The target is the extradiol ring-cleavage dioxygenase LigAB LigA subunit domain-containing protein from bacteria.

Target sequence: MYTLTRLAGTPTLSRPMPNRPAISDVLLKANANASFRKRLLTDPKNALAGMNLPPEDFEILTEVATSNLKEFARQVQVRLVERSWSTQVS

Starting minibinder sequence: SSFVDQFSFRREEDIANFFAGMLIGKASENDFLRMIRLVARNGLSSYLVRKLERVAKDADKPREYRRLASLIRKGRASDKDSSELFRLATALQ

Predicted starting complex, target first:
């Protein structure tokens, strides 16, 4: 029996997070490289060009428009959860 | 209930998902140290090392990432080394 929590709209019952290793690599790179971080936040399509990202990851990363990396990462994670939740039909 | 408890670290995606949550502030330093130990115990250090080496390639401080990755590969990363990596990986947030 699952309990109702404030995490409705996410896998609230300890379900695994979506497997997006490329996204976490992008976020780590942006944390570690100030020039890449600036480019990612200002022109994500250009910054991610040539990185051979899965199309879904590229789409998520290019949908987000924020002025700092922490908020960028948060918005990306929200979209990852939303996509994982919306693909479950049961 | 700590963030690290949401993962068994028996699969590589647990590591990737841990980093994603850590980068938005969900993981404490202690969570990170526990993640390092679980990854080593479960034989997944090579995945973690590859992830760190990819970061190091273009990092502002590439030698620090490579040094810490090497210690993890050798199974010689102390809690102090792991704390240093945590601070490095979260320094720009």

All structures and outcomes reported here are computed predictions that no experiment has verified.

The first variant carries the binder mutation A20I, and the modelled interaction gets much stronger. Ala20, in helix 1, only grazes the target's Ser24 and Gln77, whereas isoleucine rests against both and reaches Leu27. The larger hydrophobic side chain probably fills space that alanine leaves empty. Hydrogen bonds also appear from binder Lys26 to target Gln77 and from the binder's Ala91 backbone to target Asn31. This variant becomes the baseline.

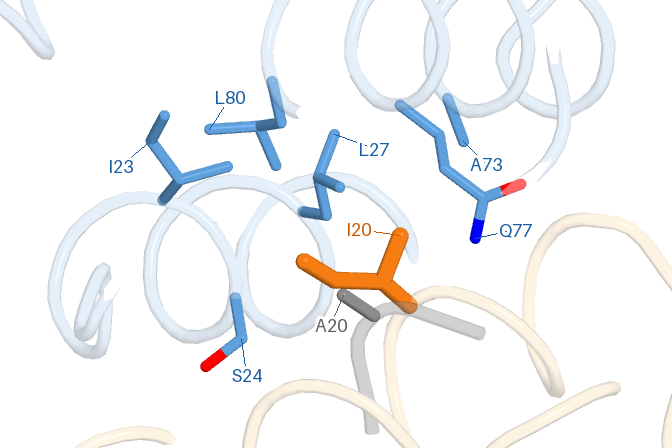
A20I with target Ile23, Ser24, Leu27, Ala73, Gln77 and Leu80, showing the old side chain in gray, the new one in orange and target residues in blue. The close-ups each come from a single predicted structure, whose polar contacts are dashed; the description keeps to bonds found in a majority of the models.

Q6R leaves the modelled interaction about the same. In this loop near the binder's N-terminus, neither glutamine nor arginine holds a lasting contact with the target, and the baseline stays.

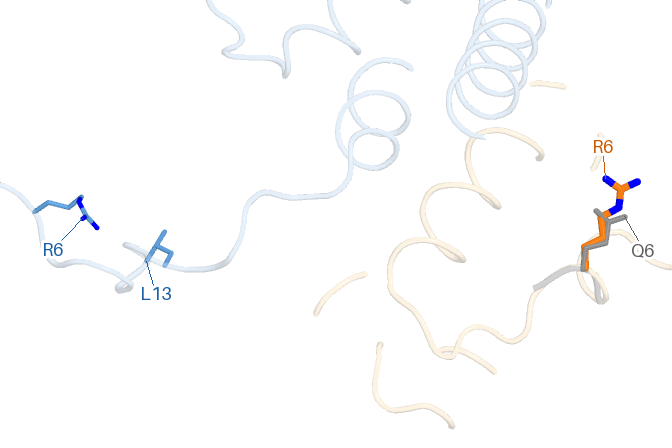
Q6R with target Arg6 and Leu13.

With K51R, in helix 3, the modelled interaction gets weaker. Binder Lys51 forms a salt bridge with target Asp25, hydrogen bonds to Ser24 and the Pro21 backbone, and lies against Leu28. Arginine keeps the links to Ser24 and Asp25 but loses the others, suggesting that its broad guanidinium group fits less well than lysine's compact amine. Elsewhere, the binder backbone gains a bond from Ala16 to target Ser24 and loses that from Ala91 to target Asn31. Lysine is retained.

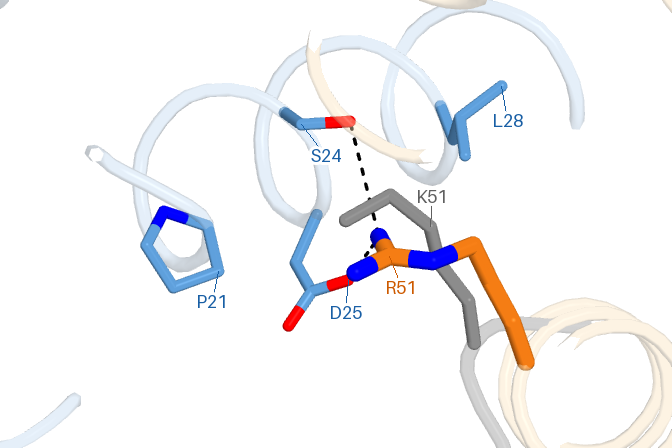
K51R with target Pro21, Ser24, Asp25 and Leu28.

The next variant, D5R, makes little difference to the modelled interaction and is set aside. Neither charge engages the target steadily from this loop. The bond between binder Ala91 and target Asn31 disappears again, so it seems dispensable.

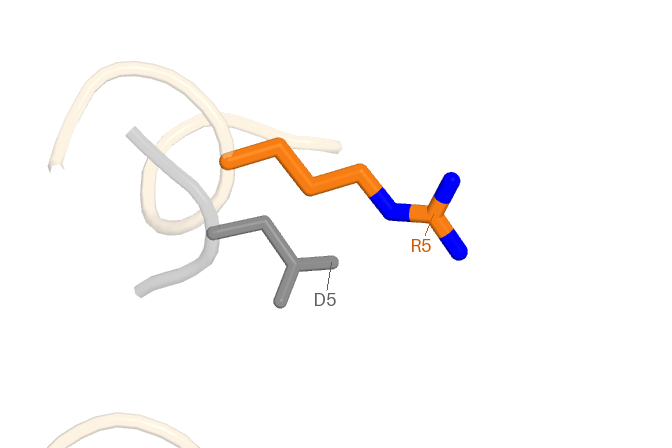
D5R, with no target residue near enough to be drawn.

In helix 4, Y65W leaves the modelled interaction essentially unchanged. Either aromatic ring sits against target Ala32, and the larger indole finds no additional partner. Binder Ala91 also loses its bond to target Asn31. The baseline keeps Tyr65.

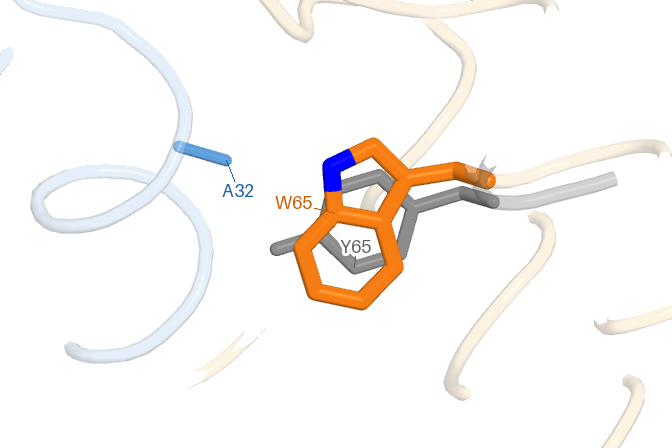
Y65W with target Ala32.

Shortening an acidic side chain in helix 1 with E13D has no clear effect on the modelled interaction. Both residues touch target Asn19, so this contact apparently tolerates either length. Glu13 stays.

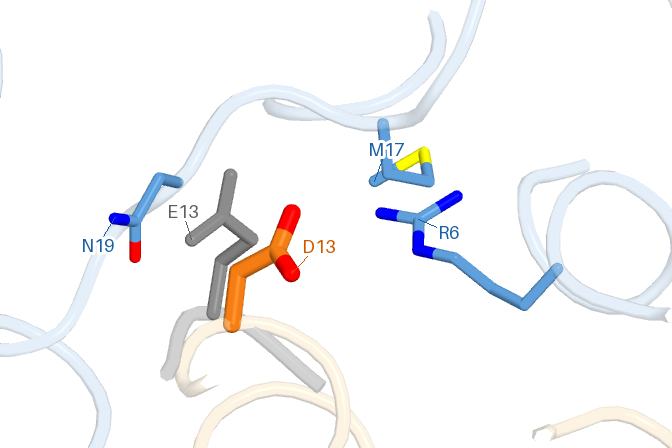
E13D with target Arg6, Met17 and Asn19.

After F7Y, the modelled interaction holds level. This binder loop position has no persistent target contact with or without the added hydroxyl, and the mutation is not kept.

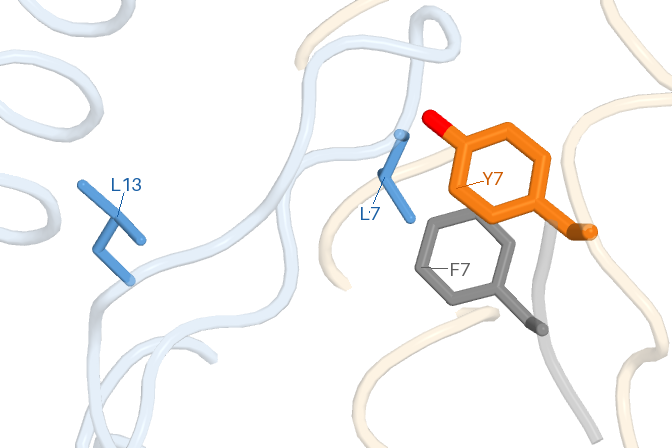
F7Y with target Leu7 and Leu13.

The loop mutation K26L gives a modelled interaction similar to the baseline's. Leucine cannot reproduce the hydrogen bond from binder Lys26 to target Gln77 and makes no stable contact in its place. That bond may contribute little, as is common where water competes for polar groups. Lys26 remains.

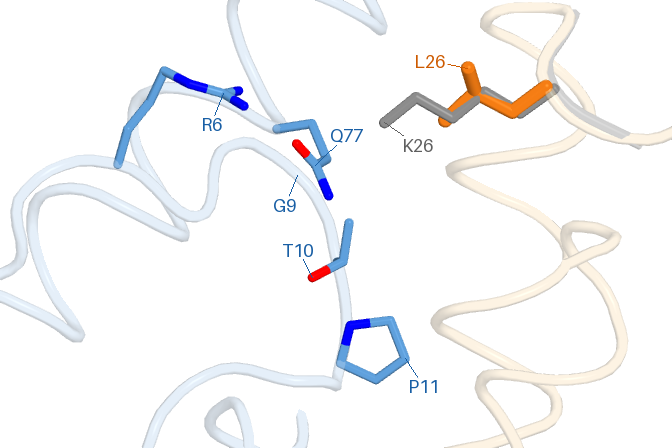
K26L with target Arg6, Gly9, Thr10, Pro11 and Gln77.

V55M, in helix 3, weakens the modelled interaction. Both side chains meet target Leu28, but with methionine the binder shifts on the target. Binder Ile20 parts from target Gln77, and binder Lys51 loses its hydrogen bond to target Ser24 and its contact with Leu28. A new backbone bond from binder Leu92 to target Asn31 does not make up the difference. The longer side chain probably crowds a space that suits valine, which is retained.

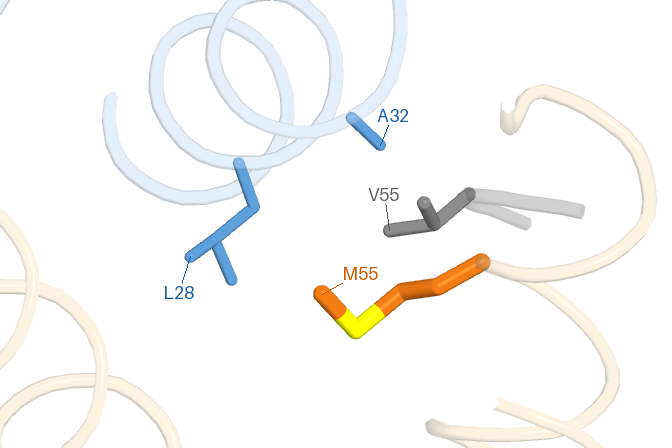
V55M with target Leu28 and Ala32.

With L92N, in the binder's C-terminal loop, the modelled interaction gets stronger. Leu92 lies against the target's Asn31, Arg37 and Leu69. Asparagine gives up Leu69 but keeps the other contacts, and now hydrogen bonds both through its own backbone to Asn31 and to the backbone of Asn31. A small amide seems to suit this polar patch better than a hydrocarbon side chain. The variant becomes the baseline, carrying A20I and L92N.

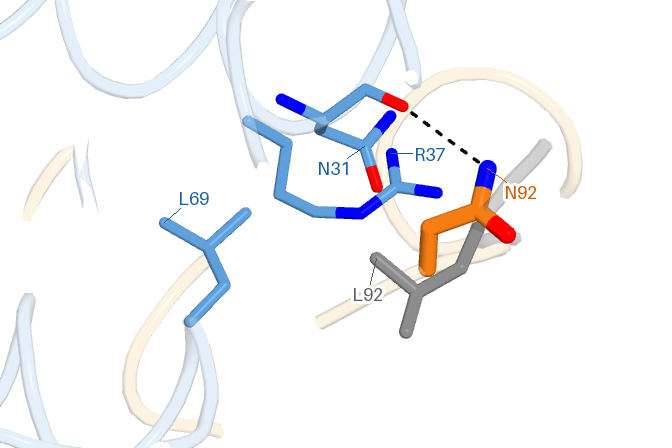
L92N with target Asn31, Arg37 and Leu69.

Enlarging a helix 1 ring through F19W makes the modelled interaction weaker. Tryptophan contacts target Leu28 as phenylalanine does, but the binder's neighbouring Leu23 no longer reaches that residue, and the bond from binder Ala91 to target Asn31 is lost. The bulkier ring may disturb the local fit, although these losses alone do not establish the cause. Phe19 is kept.

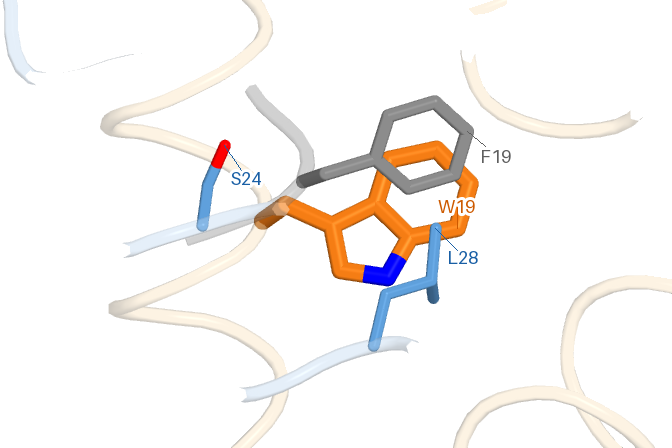
F19W with target Ser24 and Leu28.

I24A, also in helix 1, strengthens the modelled interaction. Binder Ile24 touches the target's Ala73, Arg74 and Gln77, while alanine keeps only Ala73 and Arg74. Around it, binder Ile20 now reaches target Ile23 and Leu80, and binder Lys26 settles against target Gln77, though binder Leu23 leaves target Leu28. Removing a rigid, β-branched side chain plausibly lets the helix seat better, and alanine also favors helical structure. I24A joins the baseline.

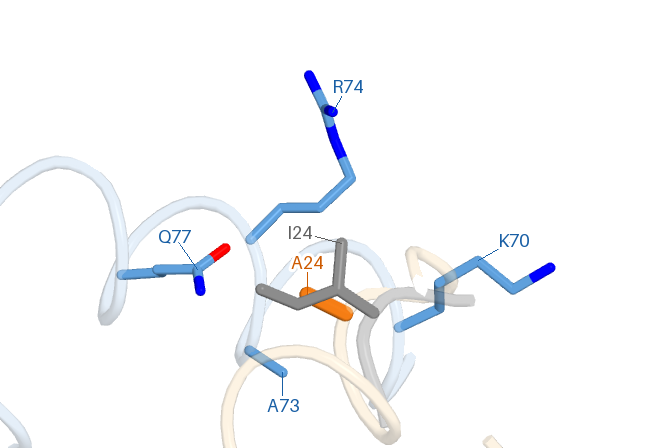
I24A with target Lys70, Ala73, Arg74 and Gln77.

At the same position, A24E leaves the modelled interaction about as strong as the new baseline's. Glutamate contacts target Ala73, Arg74 and Gln77, while binder Ile20 loses target Gln77 and Leu80, and binder Lys26 loses its hydrogen bond to Gln77. Since this longer residue is tolerated, isoleucine's drawback may be its branching or hydrophobicity more than its size. Ala24 stays.

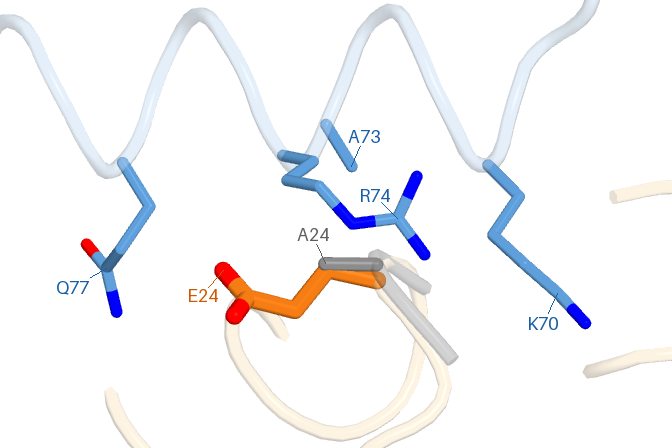
A24E with target Lys70, Ala73, Arg74 and Gln77.

The helix 5 mutation A89L produces no appreciable change in the modelled interaction and is not adopted. Binder residue 89 bonds to target Asn31 through its backbone, which leucine supplies equally well. Binder Lys51 loses contact with target Leu28 at no evident cost, so that contact alone is unlikely to explain the K51R result.

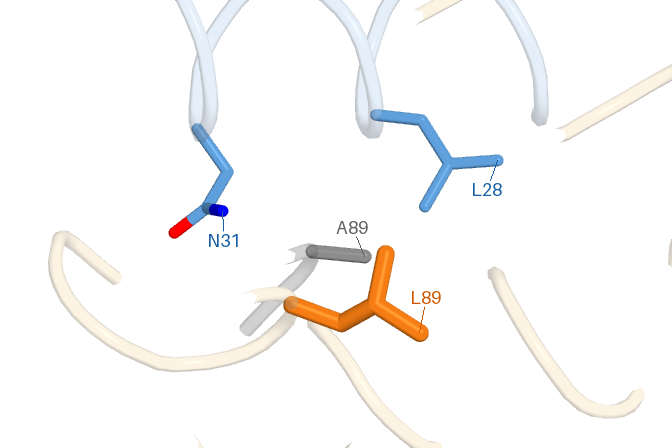
A89L with target Leu28 and Asn31.

With A89I, the modelled interaction is likewise steady. The backbone bond to target Asn31 persists, binder Tyr65 gains a hydrogen bond to the same residue, and binder Lys51 again leaves target Leu28. Side-chain shape seems to matter little among the residues tried here, and Ala89 remains.

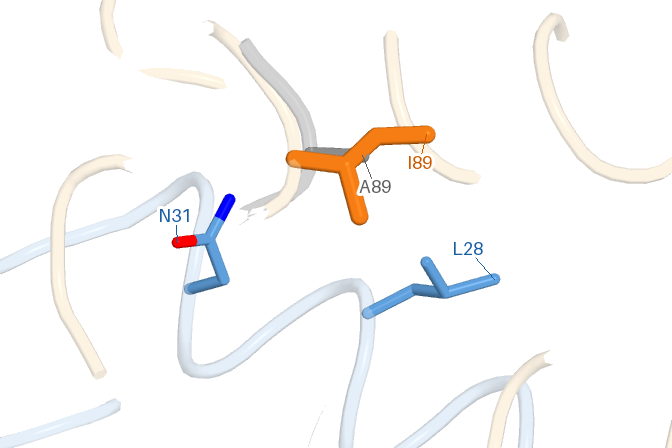
A89I with target Leu28 and Asn31.

Adding a charge to the C-terminal loop with A91K neither strengthens nor weakens the modelled interaction noticeably. The backbone still bonds to target Asn31, and the lysine amine finds no steady partner. The baseline is unchanged.

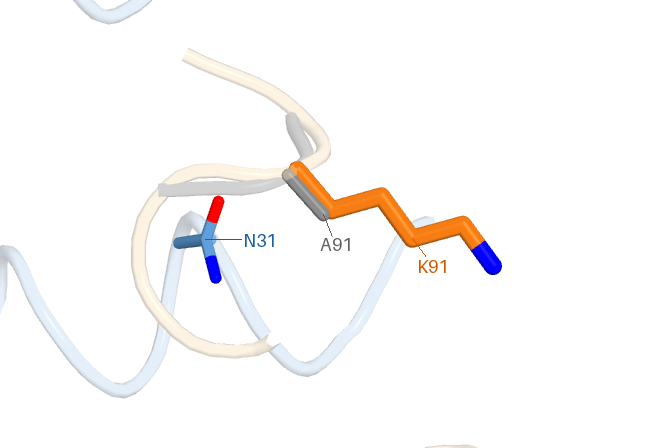
A91K with target Asn31.

D60N, in the loop after helix 3, keeps the modelled interaction near the baseline level. Both residues form a backbone-to-backbone hydrogen bond with target Ala32, rest on Asn33 and bond to the Ala34 backbone. The similarly shaped amide preserves this arrangement, suggesting that the negative charge is not required. Asp60 is retained.

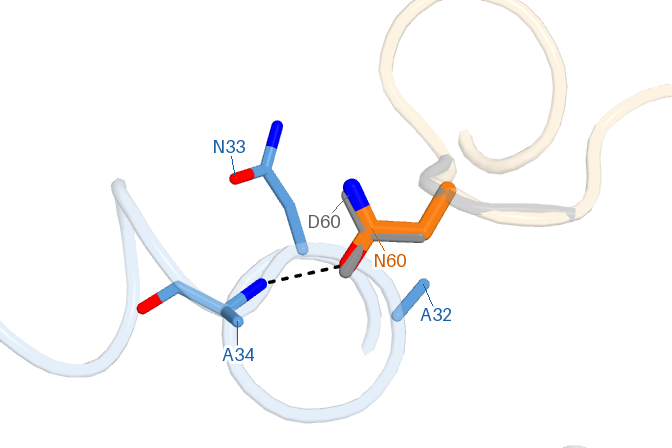
D60N with target Ala32, Asn33 and Ala34.

The best design overall combines A20I, I24A and L92N. Its modelled interaction is much stronger than that of the starting design, and its interface is predicted with confidence.

Final sequence: SSFVDQFSFRREEDIANFFIGMLAGKASENDFLRMIRLVARNGLSSYLVRKLERVAKDADKPREYRRLASLIRKGRASDKDSSELFRLATANQ

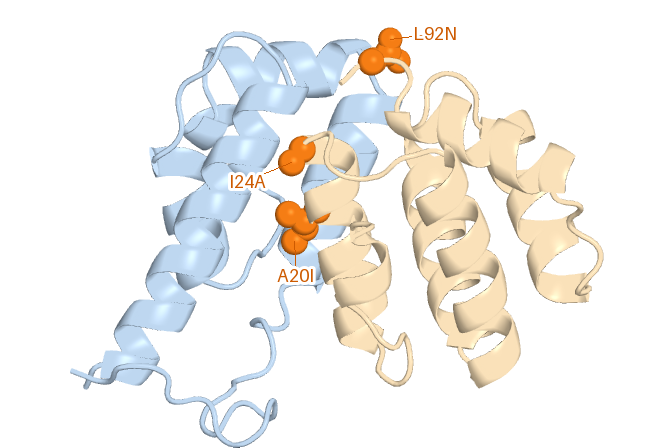
The final complex, with the target in pale blue, the binder in pale orange and the side chains changed by A20I, I24A and L92N as orange spheres.

The predictions favor a binder whose helix 1 fits closely against the target's helices. Binder position 20 benefits most, from a hydrophobic side chain such as isoleucine that reaches target Ile23, Leu27 and Leu80. At binder position 24, facing target Ala73 and Arg74, alanine or glutamate is preferred to isoleucine. Around target Leu28, the binder's Phe19 and Val55 appear suitably sized, and tryptophan and methionine, respectively, are best avoided.

Among the polar contacts, the predictions favor lysine over arginine at binder position 51, beside target Ser24 and Asp25, and a hydrogen-bonding asparagine over leucine at position 92, beside target Asn31. Binder Arg54 and Asp58 form salt bridges with target Asp25 and Lys29, and binder Leu23 covers target Leu27 and Asn31, although no variant tests these positions. Binder positions 60, 89 and 91 hold the target's Asn31 to Ala34 stretch largely through backbone hydrogen bonds and tolerate the substitutions tried. Mutations at binder positions 5 to 7, which lack lasting target contacts, bring no predicted gain.